Nanobody mutants against an HPt domain protein

The target is an HPt domain-containing protein from Paracoccaceae.

Target sequence: MIRQPFNDISPDEADADLSQALGLAQAMFVELIVERIMAFEAYRKLASLSDQPQLEMAKIADIAHKISGVGATLGFGKAGALAAELDRAISDNPARLANPDYLKQVVDPRLEALLDELESLLDA

Starting nanobody, the binder, numbered sequentially along its chain: QVQLQESGGGLVQPGGSLRLSCAASGDVDSIVGMGWYRQSPGKQRELVATITSRGRAFHVYSVKGRFTISRENAKNAWYLQMNSLKPEDTGVYYCHARSVSGERSWGQGTQVTVSS

Every complex described here is a computer model, and every binding outcome is a prediction drawn from such models rather than a measurement.

Problem: The binder's Ile51, in CDR2, only grazes the target's Met38. What does Ile51→Val do to the starting design?

Solution: Predicted affinity is about the same. Valine grazes Met38 too, so the extra carbon of isoleucine probably adds little. The starting design remains the incumbent, the best so far and the parent of the next mutant.

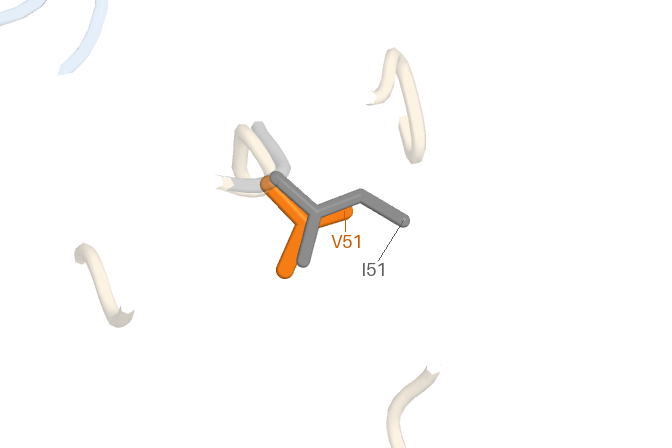
Ile51→Val, with no target residue near enough to draw; close-ups show old side chains in gray, new ones in orange and target residues in blue. These views use one predicted model apiece and draw its polar contacts as dashes; only those that persist from model to model count as bonds in the text.

Problem: Phe58, in the binder's CDR2, rests against the target's hydrophobic Val30, Val34 and Leu122. How does Phe58→Trp fare?

Solution: The mutant comes out level in the prediction and is not kept. Tryptophan packs against Val30 alone, so the larger ring seems to be accommodated without making better use of the patch.

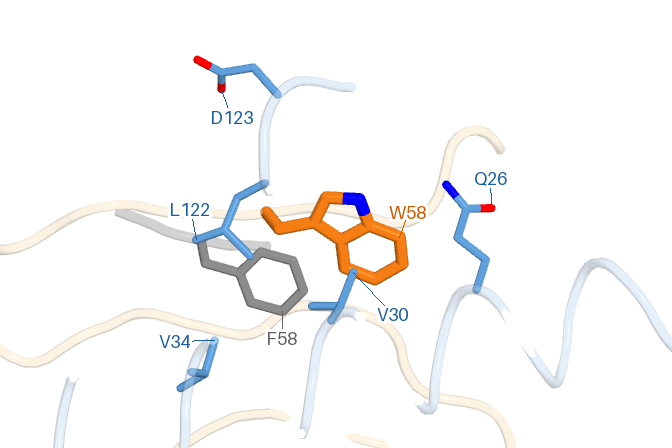
Phe58→Trp, with the target's Gln26, Val30, Val34, Leu122 and Asp123.

Problem: Arg104, in the binder's CDR3, brushes the target's Glu35. What follows from Arg104→Leu?

Solution: Predicted affinity hardly moves, and the incumbent stays. Leucine makes no lasting contact with the target. Although arginine complements glutamate in charge, so light a touch apparently contributes little here.

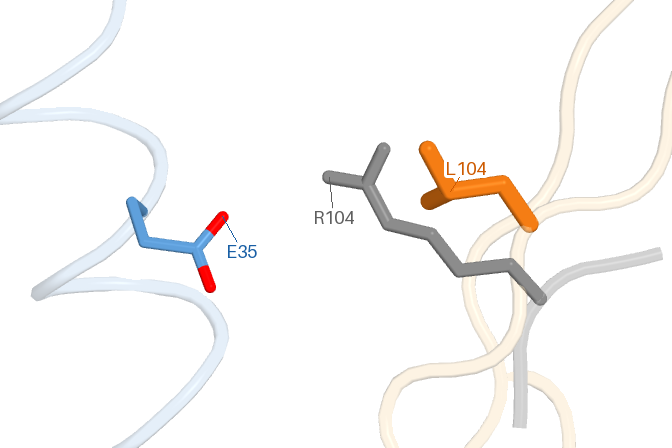
Arg104→Leu, with the target's Glu35.

Problem: In the binder's CDR2, Thr52 lies against the target's Ile37, while His59 has no steady contact. What happens with Thr52→Lys and His59→Asn together?

Solution: This mutant is a far poorer predicted binder and is discarded. The model cannot place it on the target with confidence. A long, charged lysine may fit badly where a small threonine meets a hydrophobic side chain, but the effect of His59→Asn cannot be separated out.

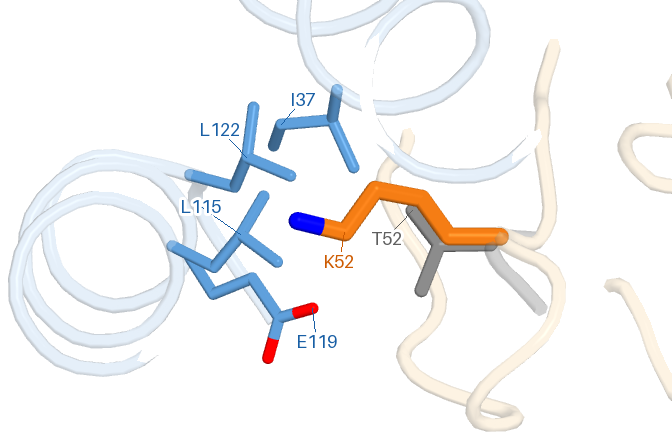
Thr52→Lys laid onto the incumbent's pose, with the target's Ile37, Leu115, Glu119 and Leu122.

Problem: The binder's Phe58 covers the target's Val30, Val34 and Leu122. What is the effect of Phe58→Val?

Solution: The prediction is essentially unchanged, so phenylalanine stays. Valine reaches only Leu122. Elsewhere, the binder's Tyr37 gains a hydrogen bond to the target's Glu31, and its Tyr61 settles against the target's Gln26, which may compensate. Position 58 appears to accept hydrophobic side chains of quite different sizes.

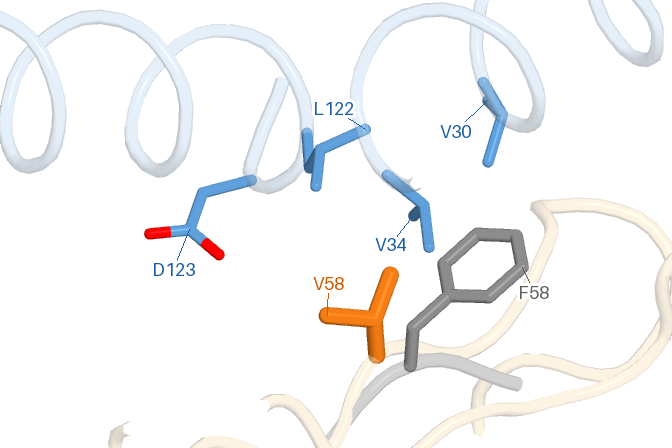
Phe58→Val, with the target's Val30, Val34, Leu122 and Asp123.

Problem: Val32, in the binder's CDR1, sits against the target's Ala42. How does Val32→Gly, which removes the side chain, compare?

Solution: It finishes about even in the prediction and is not adopted. Glycine just skims the target's Met38, Glu41 and Ala42. The binder's Val100 loses its packing against the target's Lys45, while its Tyr37 gains a hydrogen bond to the target's Glu31. These changes may roughly cancel.

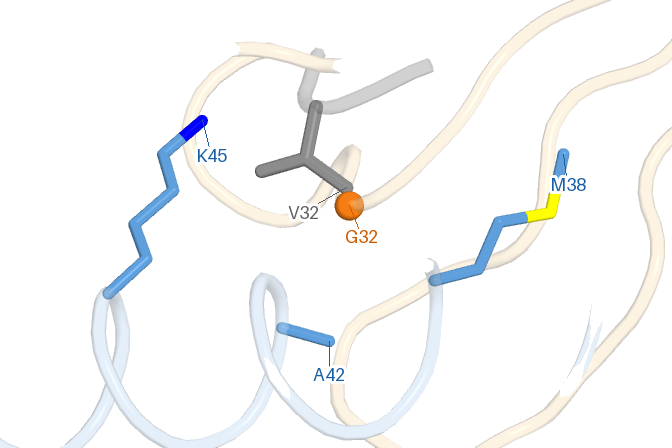
Val32→Gly, with the target's Met38, Ala42 and Lys45.

Problem: In the binder's CDR2, Arg54 forms salt bridges with the target's Glu112, Asp116 and Glu119 and packs against Glu41 and Leu115. Arg56 leans on Glu119 and hydrogen-bonds to its backbone. What comes of Arg54→Gly with Arg56→Leu?

Solution: Predicted affinity falls sharply, and the incumbent stands. No reliable pose emerges. Neither glycine nor leucine can pair with a carboxylate, so this acidic patch probably loses its partners, though each mutation's share is unknown.

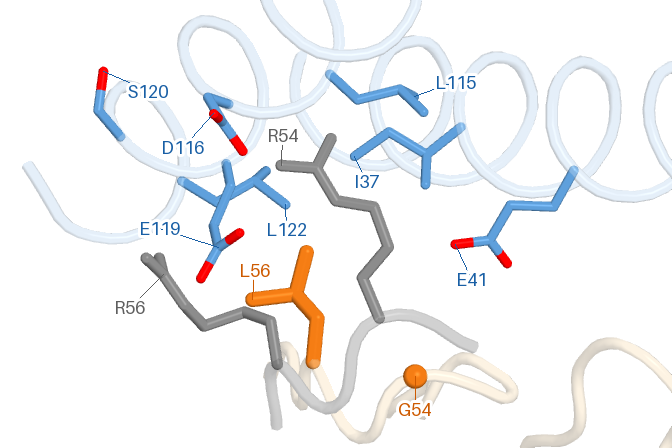
Arg54→Gly and Arg56→Leu, with target residues including Glu41, Leu115, Asp116 and Glu119.

Problem: Ser99, in the binder's CDR3, makes glancing contact with the target's Ala42. What does Ser99→Leu bring?

Solution: The mutant is a better predicted binder and becomes the incumbent. Leucine has no steady contact with the target, so the contacts do not explain the gain. It may help to shape the loop from within.

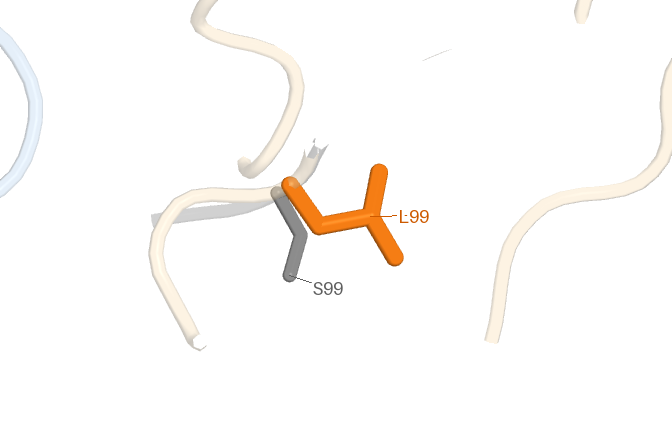
Ser99→Leu, with no target residue close enough to be shown.

Problem: The binder's Val32 touches the target's Ala42. Its Arg54 pairs with the target's Glu112, Asp116 and Glu119 and lies against Glu41 and Leu115, near the like-charged Arg44. How do Val32→Pro and Arg54→Tyr fare together?

Solution: The mutant is expected to be a much weaker binder and is dropped. Proline still meets Ala42, but tyrosine keeps only the packing against Glu41. The binder's Thr52 shifts from the target's Ile37 to Glu41, and its Thr50 picks up Met38. Backbone hydrogen bonds from the binder's Asp29 and Ser53 to the target's Lys45 and Glu41, respectively, disappear. The lost salt bridges are a likely cause, although proline may also distort CDR1.

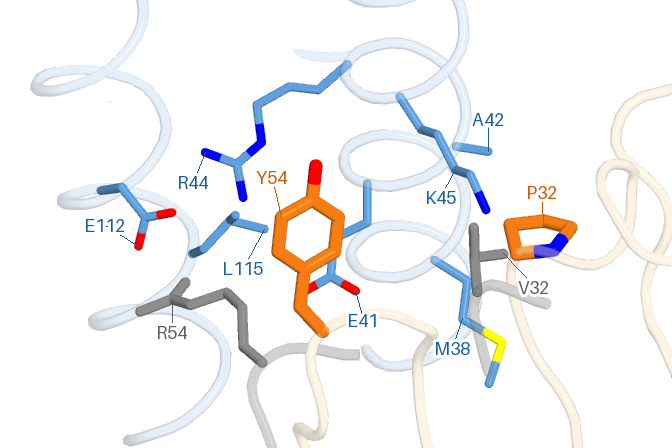
Val32→Pro and Arg54→Tyr, with target residues including Glu41, Ala42, Arg44, Glu112 and Leu115.

Problem: Ser101, in the binder's CDR3, has no regular contact with the target. What is predicted for Ser101→Gly?

Solution: Predicted affinity is lower, and the incumbent keeps its serine. Glycine lightly touches the target's Leu46, and the backbone hydrogen bond from the binder's Ser53 to the target's Glu41 is lost. In this setting, glycine may loosen the loop without earning a firm contact in return.

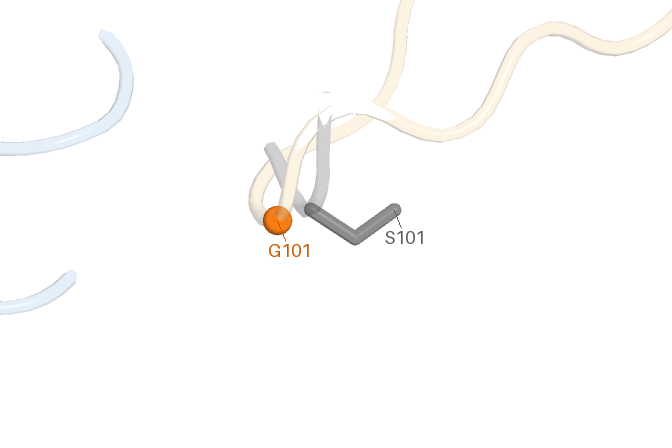
Ser101→Gly, with no target residue within drawing range.

Problem: Met34, in the binder's CDR1, is in faint contact with the target's Met38. Does Met34→Leu make a difference?

Solution: Predicted affinity stays much the same, as does the incumbent. Leucine, similarly hydrophobic, touches Met38 just as faintly. The binder's Lys64 gains a hydrogen bond to the backbone of the target's Asp123, and its Arg54 stops packing against the target's Glu41, with no evident net effect.

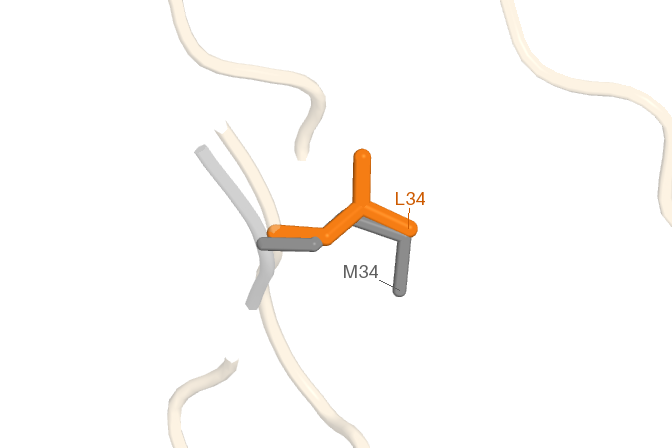
Met34→Leu, with no target residue near enough to appear.

Problem: The binder's Thr52 rests on the target's Ile37. How does Thr52→Asn compare?

Solution: The two tie in the prediction, and threonine is retained. Asparagine packs against the target's Ile37 and Glu41 and hydrogen-bonds to Glu119, while the binder's Thr50 gains contact with the target's Met38. A compact polar residue seems to fit, but its new bond may only repay the cost of shedding water.

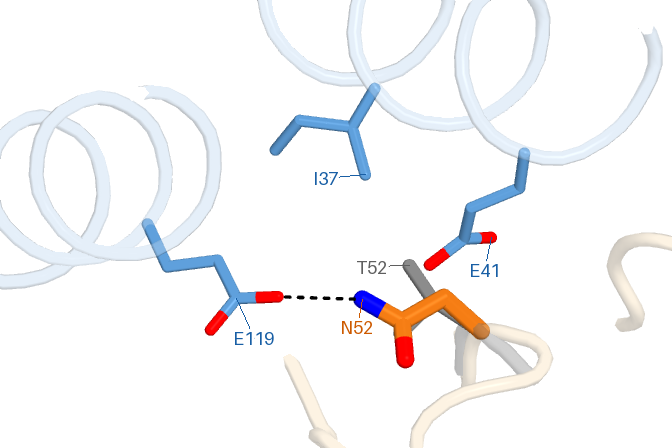
Thr52→Asn, with the target's Ile37, Glu41 and Glu119.

Problem: In the incumbent, Arg56 packs against the target's Glu119 and forms a salt bridge with it. Arg98, in CDR3, pairs with the target's Glu35 and lies on Met38. What results from Arg56→Asn with Arg98→Ile?

Solution: The mutant comes out far behind in the prediction and is set aside. Asparagine still packs against Glu119 and hydrogen-bonds to it, isoleucine still meets Met38, and the binder's Arg104 takes over the salt bridge to Glu35. With so much preserved, the contacts do not readily explain the drop, and neither mutation can be singled out.

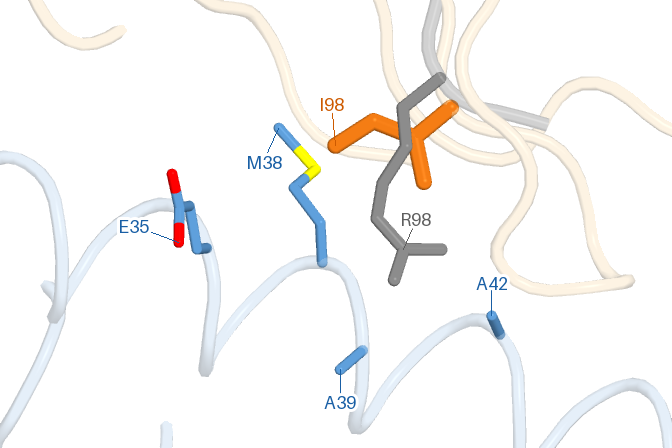
Arg98→Ile, with the target's Glu35, Met38, Ala39 and Ala42.

Problem: The binder's Arg54 engages the target's Glu112, Asp116 and Glu119 by charge, and its Arg56 also pairs with Glu119. What do Arg54→Asn and Arg56→Tyr do together?

Solution: Predicted affinity is much lower, so the incumbent holds. The model finds no convincing way to seat this mutant. Both replacements can form hydrogen bonds, but neither is charged. Every mutant lacking Arg54 has fallen far behind, which points to that residue, though each carried another mutation too.

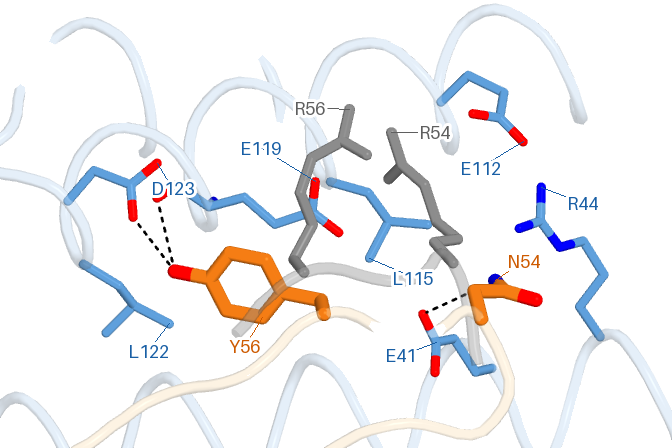
Arg54→Asn and Arg56→Tyr, with target residues including Glu41, Glu112, Glu119 and Asp123.

Problem: The binder's Arg56 lies along the target's Glu119 and makes a salt bridge to it. What about Arg56→His alone?

Solution: Predicted affinity increases, and this mutant takes over as incumbent. Histidine keeps the packing and hydrogen-bonds to both Glu119 and the target's Asp123. The binder's Arg54 trades its packing against the target's Glu41 for a backbone hydrogen bond to it. The compact ring may suit these acids better than a long, flexible arginine, and a full positive charge seems unnecessary here.

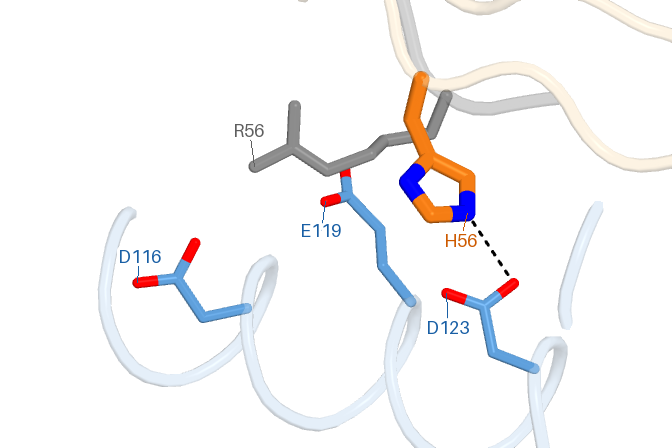
Arg56→His, with the target's Asp116, Glu119 and Asp123.

Problem: In the incumbent's CDR3, Arg98 packs against the target's Met38, and Ser101 has no steady partner. What is the outcome of Arg98→Tyr with Ser101→Gly?

Solution: The mutant is expected to be a stronger binder, and both mutations are carried forward. Tyrosine lies on Met38, and glycine forms a backbone-to-backbone hydrogen bond with the target's Ala42. The binder's Val32 gains packing against the target's Glu41 and Lys45, and its Thr50 against Met38. The binder's Thr52 leaves the target's Ile37, and its Ser53 and Arg54 lose backbone hydrogen bonds to Glu41.

An aromatic ring suits methionine, and glycine may let the loop approach more closely. Since Ser101→Gly alone lowered predicted affinity in an earlier incumbent, its value may depend on its surroundings. Tyrosine is never tried alone, so the credit belongs to the pair.

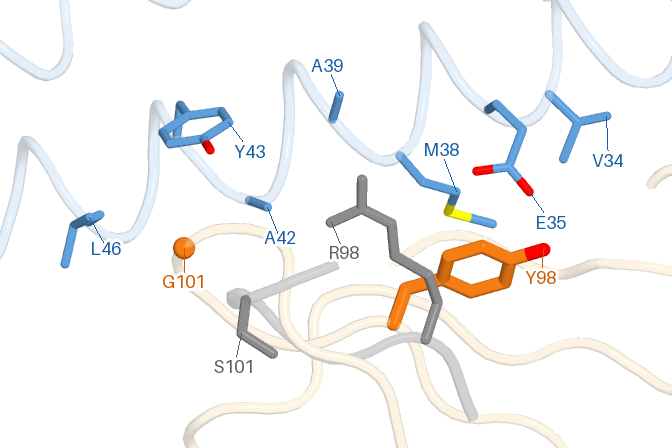
Arg98→Tyr and Ser101→Gly, with target residues including Glu35, Met38, Ala42 and Leu46.

Problem: The binder's His56 now packs against the target's Glu119 and Asp123 and hydrogen-bonds to Asp123. What does the reversal His56→Arg do?

Solution: Predicted affinity decreases, and histidine stays. Arginine packs against Glu119 and forms a salt bridge with Asp123, but it no longer packs against Asp123, and the binder's Thr50 loses the target's Met38. Histidine has now led in both directions of this swap, suggesting that fit matters more than charge here.

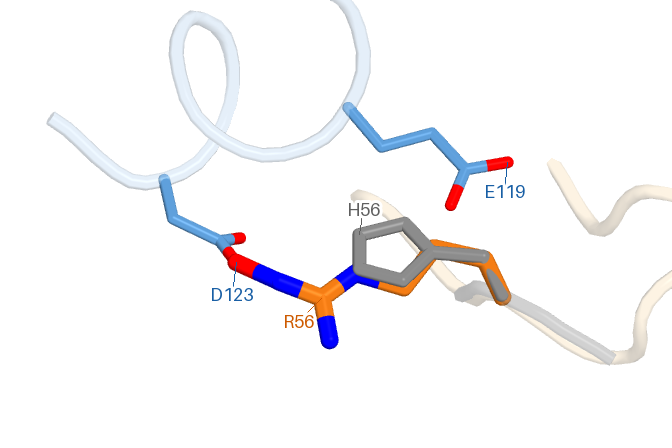
His56→Arg, with the target's Glu119 and Asp123.

The best design overall carries Arg56→His, Arg98→Tyr, Ser99→Leu and Ser101→Gly. It is a far better predicted binder than the starting nanobody, and its interface is modelled with confidence.

Final sequence: QVQLQESGGGLVQPGGSLRLSCAASGDVDSIVGMGWYRQSPGKQRELVATITSRGHAFHVYSVKGRFTISRENAKNAWYLQMNSLKPEDTGVYYCHAYLVGGERSWGQGTQVTVSS

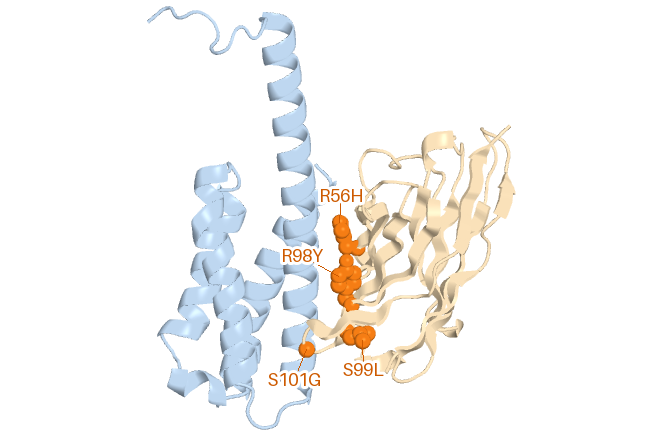
The final complex, with the target in pale blue, the binder in pale orange and the side chains that differ from the start as orange spheres.

Against this helical surface, the predictions favor a binder that meets the acidic patch with CDR2. Arginine at binder position 54 pairs with the target's Glu112, Asp116 and Glu119, apparently outweighing its closeness to Arg44. At position 56, beside the target's Glu119 and Asp123, histidine is preferred to arginine.

The models also favor covering the target's exposed hydrophobic residues. The binder's Thr50, Thr52 and Tyr98 gather on Met38, its Phe58 covers Val30, Val34 and Leu122, and its framework Leu47 adds to the packing on Val34. Position 58 tolerates smaller or larger hydrophobic side chains, and position 52 accepts threonine or asparagine. Around the target's Ala42, Lys45 and Leu46, the binder's Val32 and Val100 supply packing, while its Asp29 and Gly101 supply backbone hydrogen bonds. Leucine is favored at binder position 99 despite making no steady contact, and glycine at 101 only in the design that also has Tyr98 and His56.

The predictions argue against giving up Arg54, against Lys52 with Asn59, and against Asn56 with Ile98, although all of that evidence comes from paired mutations. The swaps tried at the lightly touching binder positions 34, 51 and 104 offer no predicted gain.